The target was the Hpt domain-containing protein from Clostridia, or possibly one domain of it. The site was a helical surface of mixed charged and hydrophobic side chains, and the binder was a nanobody, numbered here sequentially along its chain. Structures and binding effects alike were computed, not measured.

Target sequence: MERFMGNEALLERMLKKFTQSNVQETLEEAVKNQDSKAALEASHTLKGMTANLSMSELTGLYTRQVEFLRSEDEESAFGLMEEITEEYQRMVQKILDTPW

Starting nanobody: EVQLVESGGGLVQPGGSLRLSCAASGFIFRIYDMYWVRQAPGKGLEWVATITYNGKNKYYVDSVKGRFTISRDNAKKSLYLQMNSLRAEDTAVYYCARPAEVLGGPTRNVEDLPYRGQGTLVTVSS

Computed backbone of the complex, before any changes:
Amino acid sequence: MERFMGNEALLERMLKKFTQSNVQETLEEAVKNQDSKAALEASHTLKGMTANLSMSELTGLYTRQVEFLRSEDEESAFGLMEEITEEYQRMVQKILDTPW
Amino acid sequence: EVQLVESGGGLVQPGGSLRLSCAASGFIFRIYDMYWVRQAPGKGLEWVATITYNGKNKYYVDSVKGRFTISRDNAKKSLYLQMNSLRAEDTAVYYCARPAEVLGGPTRNVEDLPYRGQGTLVTVSS
């Protein structure tokens, strides 16, 4: 199947792939297990993914979480998880509700 | 909903001191850089001070350096401005301000600070 690749078509494909990713689940599992190394790796990946998709609120949350983990402030880093989970679910639902 | 409520303004003589407070709600305070801006009578908004989200970096407009101190308490979701050695030209309505987005770094451009409270009036007069 031949596709015409434009910025809009690429963005749609990237957003759908984002909704299918398991990295947020990996972050949530790492935090549950208090595995700061795994949490940092997952959070850093999510920072990059959301930045490429212009998801400013999520990018801001993951950026601060990465900074807290790198400074070994686990309490502050893990304390963001309620806000992160809520905003992540909001963004995924927004993408799924978008007519393509 | 973002809410910022300023308090602590009043009438003070030149050379006096005031401490302004700002109570924040409706957003995750501890991840935002925070600002004080002011508006003197008949003038536009002027940036006064910035404090980074973690409190480690503080910036001031030249006219208040050495006299004003910005601080924050992330546990209480509160921002403060200690104003010492007040002068007549400090007379203004002072606003606590938040940028539209978490990232972008410190700014001195008040157009980047759309969220502000009702303000608190500081009058410095003999």

At the start, binder Ile31 and Asp33 (CDR1), Tyr53 (CDR2) and Val102 (CDR3) surrounded target Arg64. Binder Ile28 and Arg30 lay against target Glu83 and Leu80, respectively.

## Ile31Leu+Tyr32Phe

In the prediction, Ile31Leu+Tyr32Phe appeared to compromise binding relative to the start. Binder Ile31 had packed against target Leu61 and Arg64, its backbone hydrogen-bonded to the arginine, while Tyr32 had no consistent partner. The mutant could not be placed reliably, so neither mutation could be singled out. The start remained the current lead.

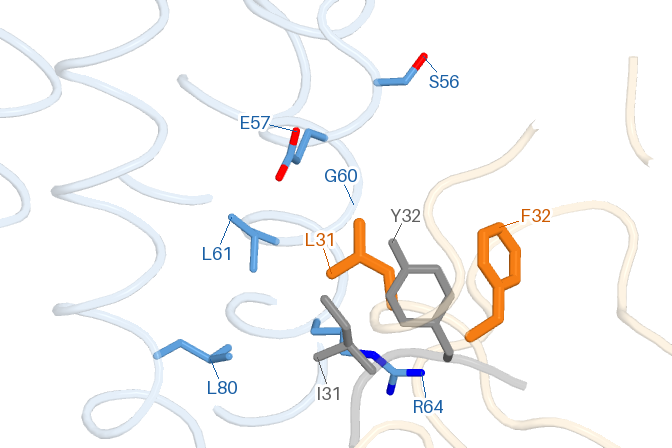
Ile31Leu+Tyr32Phe near target Leu61 and Arg64, with old side chains gray, new ones orange and target residues blue. These views use one predicted model apiece and draw its polar contacts as dashes; only those that persist from model to model count as bonds in the text.

## Gly104Glu

The call for Gly104Glu was that predicted binding went sharply up. In CDR3, glycine had made no steady contact, whereas glutamate formed a salt bridge with target Lys47 and lay against Thr63. Binder Leu103 gave up its own contact with that threonine, and Glu101 gained a hydrogen bond to target Ser56. The new charge pair probably drove the gain, and this mutant became the current lead.

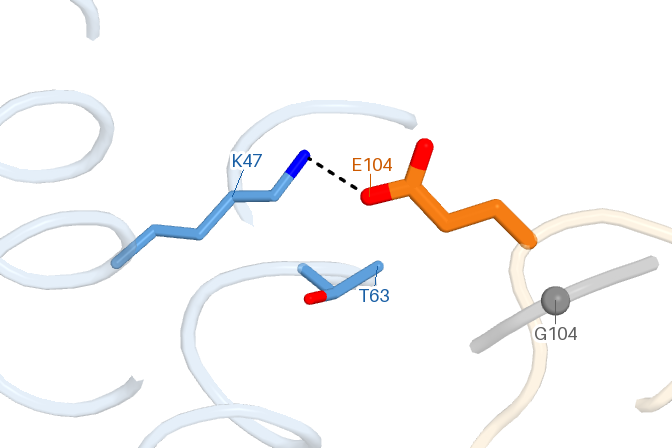
Gly104Glu with target Lys47 and Thr63, the old binder laid onto the new pose.

## Arg30Leu

For Arg30Leu, modelled binding was about steady. In the current lead, this CDR1 arginine hydrogen-bonded to the backbone of target Gly79 and paired with Glu83. Leucine only grazed target Leu80 and Glu83, and binder Ile28 lost its contact with that glutamate. The contacts did not explain why these losses cost so little. Arginine stayed.

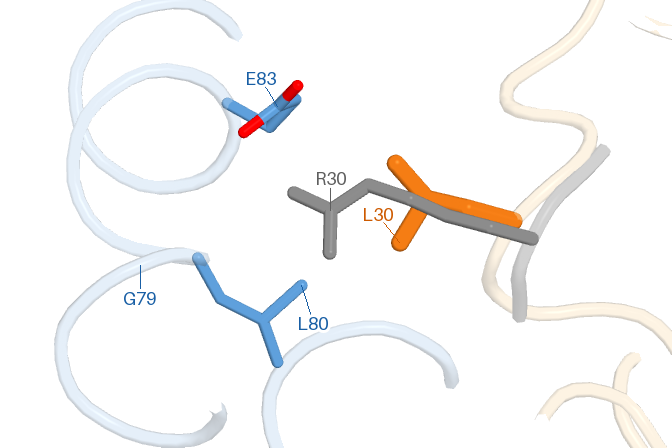
Arg30Leu beside target Gly79, Leu80 and Glu83.

## Asp33Ser+Glu101Asp

Asp33Ser+Glu101Asp appeared to weaken predicted binding and was dropped. Binder Asp33 had formed a salt bridge with target Arg64, and Glu101 a hydrogen bond with target Ser56; the shorter replacements scarcely reached those partners. Binder Arg30 also lost its bond to the target backbone. Either mutation could have been responsible.

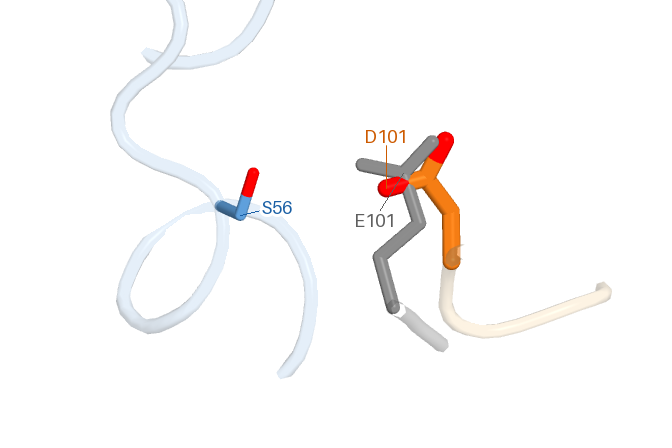
Glu101Asp beside target Ser56.

## Val102Ile

With Val102Ile, computed binding came out essentially flat, and valine was retained. This CDR3 side chain stayed against target Gly60 while trading Thr63 for Arg64. Binder Ile28 and Ile31 lost contact with target Leu61, and binder Arg30 exchanged its salt bridge for a hydrogen bond to the backbone of target Ser76. The extra carbon seemed to shuffle contacts without net benefit.

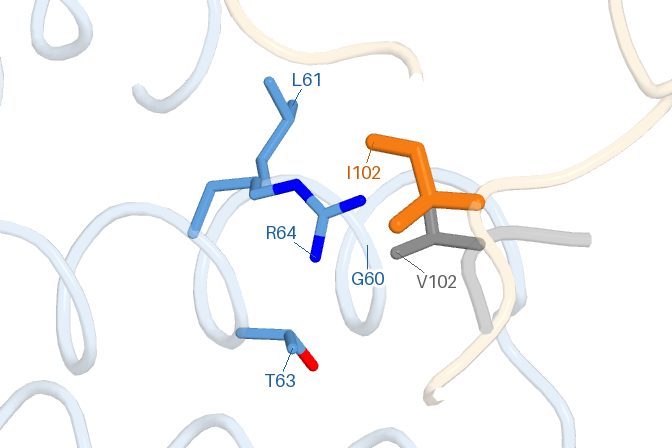
Val102Ile among target Gly60, Leu61, Thr63 and Arg64.

## Ile28Gln+Asp33Asn

For Ile28Gln+Asp33Asn, predicted binding was far lower than for the current lead. Binder Gln28 still packed against target Leu61 but no longer Glu83, Asn33 only brushed target Arg64, and Glu101 lost its bond to target Ser56. Asparagine has roughly aspartate's shape without its charge, making the lost salt bridge a plausible cause, though the two mutations were not separated.

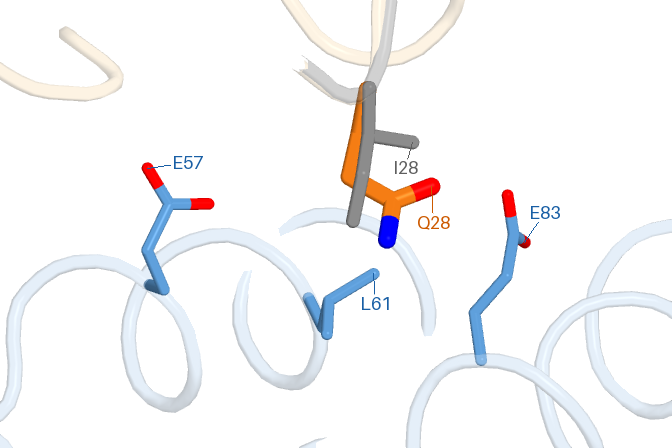
Ile28Gln near target Glu57, Leu61 and Glu83.

## Tyr32Asn+Asp33Tyr

As modelled, Tyr32Asn+Asp33Tyr appeared to compromise binding severely. Binder Tyr32 had only skimmed target Glu57 and Arg64, while Asp33 had paired with that arginine. No dependable pose emerged. Replacing the small acid with a bulky neutral ring was a reasonable suspect, but Tyr32Asn could have contributed.

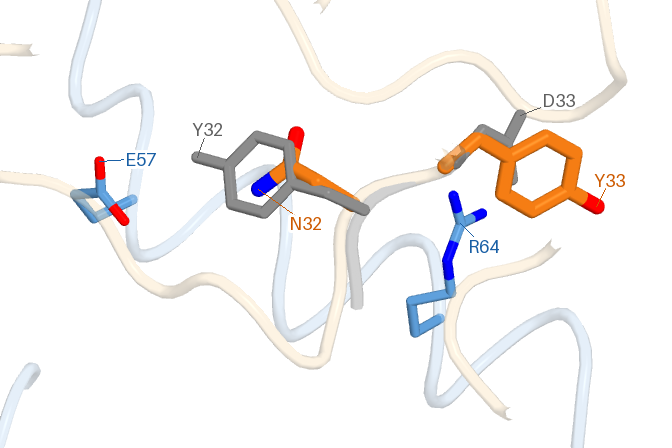
Tyr32Asn+Asp33Tyr near target Glu57 and Arg64.

## Ile28Tyr+Arg30Leu

The prediction for Ile28Tyr+Arg30Leu was that binding went up. Binder Ile28 had touched target Leu61 and Glu83; tyrosine kept both, extended to Glu57 and Glu87, and hydrogen-bonded to Glu87. Binder Leu30 replaced arginine's polar contacts with packing against target Leu80 and Glu83. Since Arg30Leu alone had been neutral, the gain probably came from tyrosine, whose ring and hydroxyl suited a hydrophobic patch edged with acids. Both mutations entered the current lead.

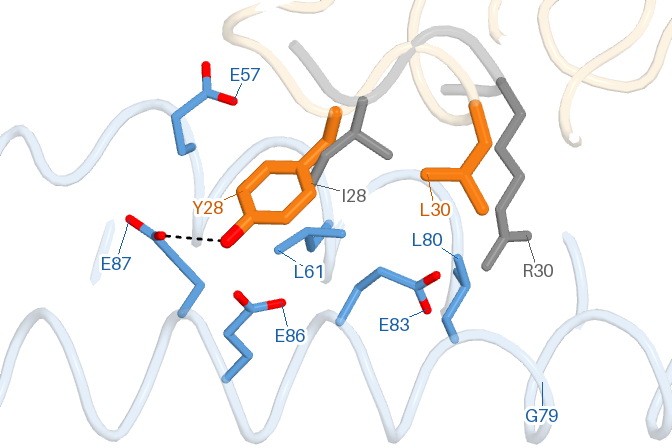
Ile28Tyr+Arg30Leu with target Glu57, Leu61, Leu80, Glu83 and Glu87.

## Leu30Asp

For Leu30Asp, expected binding was far lower. The binder's leucine had rested on target Leu80 and Glu83, and the mutant had no trustworthy pose. A short carboxylate would presumably pack poorly against the target's leucine and repel its glutamate.

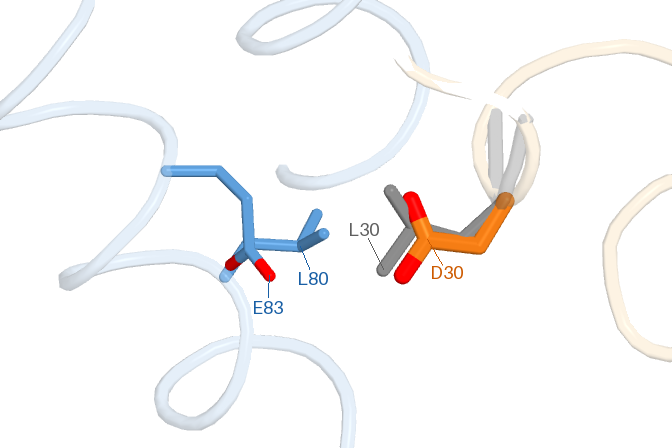
Leu30Asp near target Leu80 and Glu83, the mutant laid onto the earlier design's pose.

## Tyr28His

Tyr28His appeared to reduce computed binding. Histidine kept the packing against target Leu61 and Glu83 and hydrogen-bonded to Glu83, but lost Glu57 and Glu87. The smaller, more polar ring apparently made only a partial substitute, and the current lead kept tyrosine.

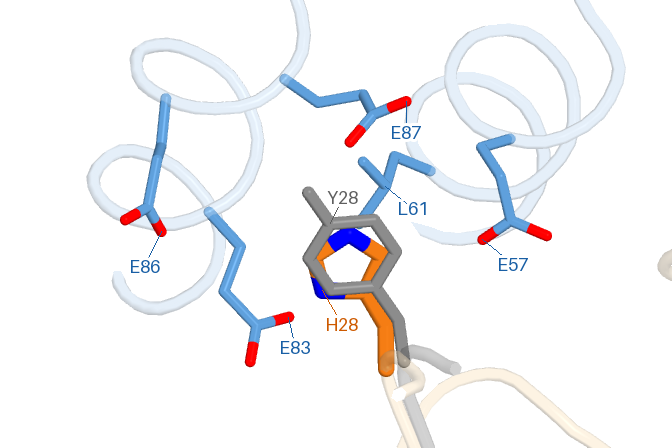
Tyr28His among target Glu57, Leu61, Glu83 and Glu87.

## Tyr28Asp+Tyr32Glu

With Tyr28Asp+Tyr32Glu, predicted binding went steeply down. The mutant lost the broad packing ring of binder Tyr28, along with Tyr32, which in the current lead hydrogen-bonded to target Glu57. Its placement was too uncertain to read contacts from, but two new acids facing several target glutamates suggested repulsion.

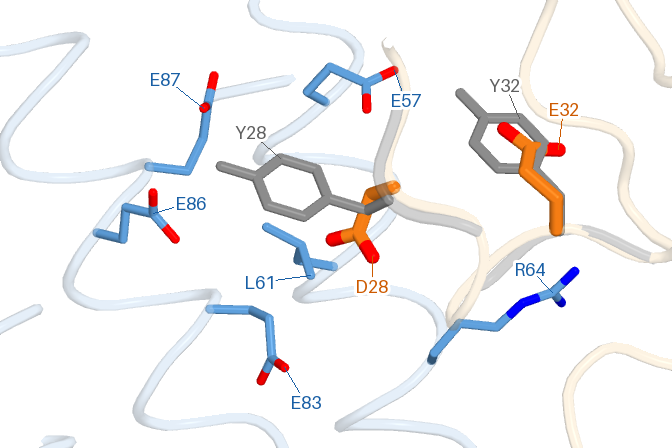
Tyr28Asp+Tyr32Glu near target Glu57, Glu83 and Glu87, the mutant laid onto the earlier design's pose.

## Tyr28Lys

For Tyr28Lys, modelled binding was much lower. Of tyrosine's target partners, lysine retained only Glu83. Binder Leu30 lost contact with that same residue, and Tyr32 lost its bond to target Glu57. A positive charge might seem suited to these glutamates, but it apparently could not replace the ring's packing.

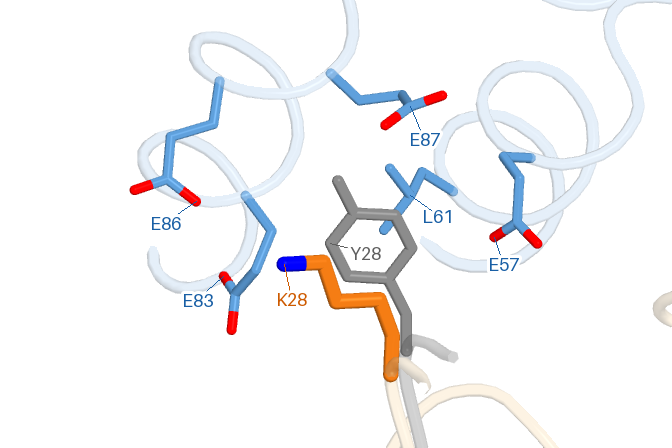
Tyr28Lys among target Glu57, Leu61, Glu83 and Glu87.

## Tyr28His+Leu103Gln

In the calculation, Tyr28His+Leu103Gln appeared to impair binding. Here histidine packed against target Glu57 and Leu61 and hydrogen-bonded to Glu83 and Glu87. Binder Gln103 preserved leucine's backbone hydrogen bond to target Arg64, while binder Glu104 came near the like-charged target Glu67. Tyr28His alone had already been unfavorable, so the effect of Leu103Gln remained unclear.

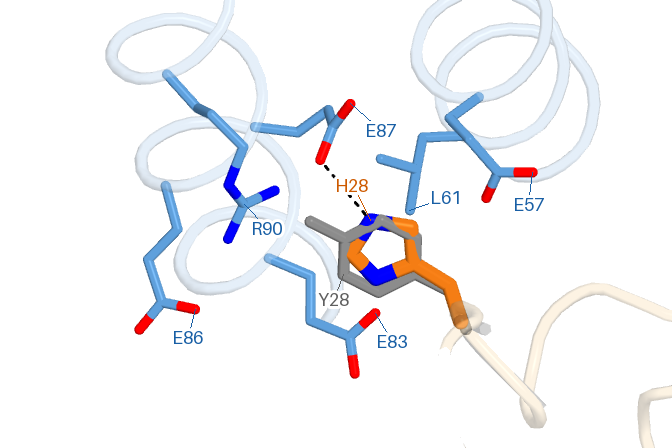
Tyr28His in the double mutant, with target Glu57, Leu61, Glu83 and Glu87.

## Leu30Asn

The call for Leu30Asn was that expected binding went down. Asparagine hydrogen-bonded to target Glu83 but surrendered leucine's packing there and on Leu80. Binder Glu104 also slipped off target Thr63. The bond from a short polar side chain seemed too little to repay the lost packing.

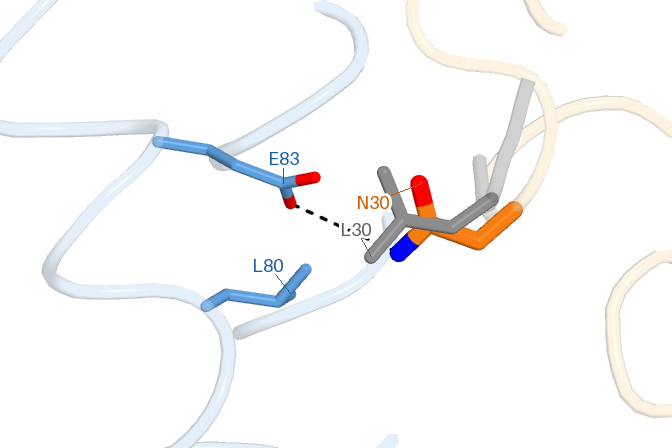
Leu30Asn beside target Leu80 and Glu83.

## Gly105Glu

For Gly105Glu, predicted binding was higher, and the mutant became the current lead. Neither residue at this CDR3 position made a persistent target contact, so the contacts offered no explanation. A less flexible loop or longer-range electrostatics were possibilities only.

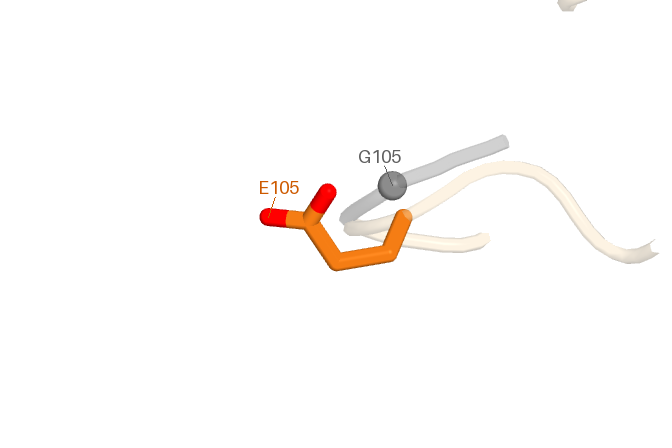
Gly105Glu, with no target residue close enough to be drawn.

## Leu30Arg

Leu30Arg appeared roughly neutral for computed binding, and leucine stayed. Like leucine, arginine packed against target Leu80, and it also formed a salt bridge with Glu83 and a hydrogen bond to the Gly79 backbone. The cost of desolvating and ordering arginine may have offset those bonds, consistent with the earlier swap in the opposite direction.

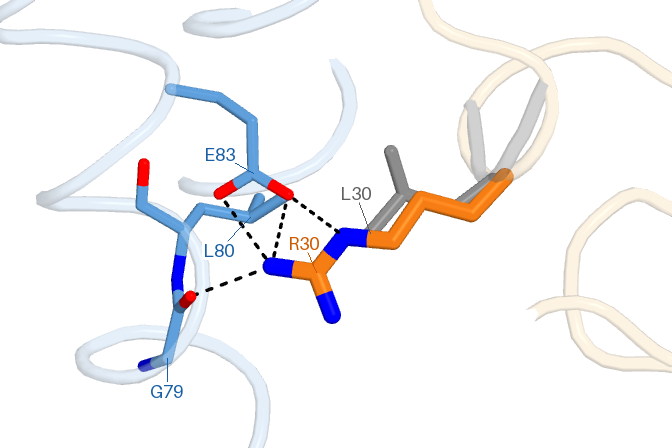
Leu30Arg beside target Gly79, Leu80 and Glu83.

## Tyr53Ala

With Tyr53Ala, modelled binding fell far below that of the current lead. This CDR2 tyrosine had packed against target Arg64 and Phe68 and hydrogen-bonded to Glu67, whereas alanine hardly reached the arginine. Binder Glu104 also drew close to target Glu67, a like charge. Removing ring and hydroxyl together probably left this part of the site uncovered.

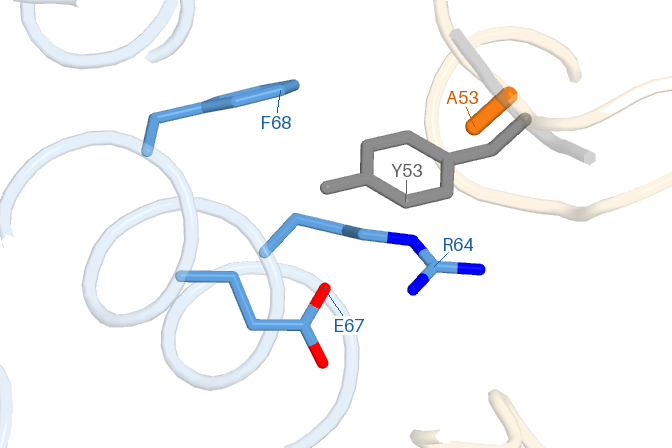
Tyr53Ala with target Arg64, Glu67 and Phe68.

## The best design and what the target favored

The best design carried Ile28Tyr+Arg30Leu+Gly104Glu+Gly105Glu. It was predicted to bind far better than the start, with a confidently modelled interface.

Final nanobody: EVQLVESGGGLVQPGGSLRLSCAASGFYFLIYDMYWVRQAPGKGLEWVATITYNGKNKYYVDSVKGRFTISRDNAKKSLYLQMNSLRAEDTAVYYCARPAEVLEEPTRNVEDLPYRGQGTLVTVSS

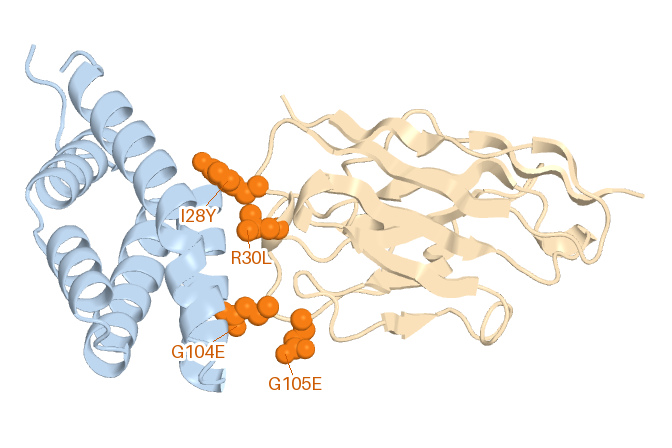
The whole final complex, target pale blue and binder pale orange, with side chains that differ from the start as orange spheres.

The predictions favored acids opposite the target's basic residues: binder Glu104 against target Lys47, and probably Asp33 against target Arg64, although Asp33 was only ever changed alongside another residue. They also favored tyrosine at binder position 28, spanning target Leu61 and the neighboring glutamates, and at position 53, covering target Arg64 and Phe68 while bonding to Glu67.

Binder position 30 did about equally well with leucine or arginine, both able to pack against target Leu80, and position 102 accepted valine or isoleucine. Glutamate was preferred to glycine at 105, for no visible reason. Binder Ile31, Tyr32 and Glu101 seemed worth keeping, on the evidence of double mutants alone.

The predictions argued against replacing Tyr28 with histidine or lysine, trimming Tyr53, putting short polar residues at binder position 30, or adding CDR1 acids opposite target Glu57, Glu83 and Glu87.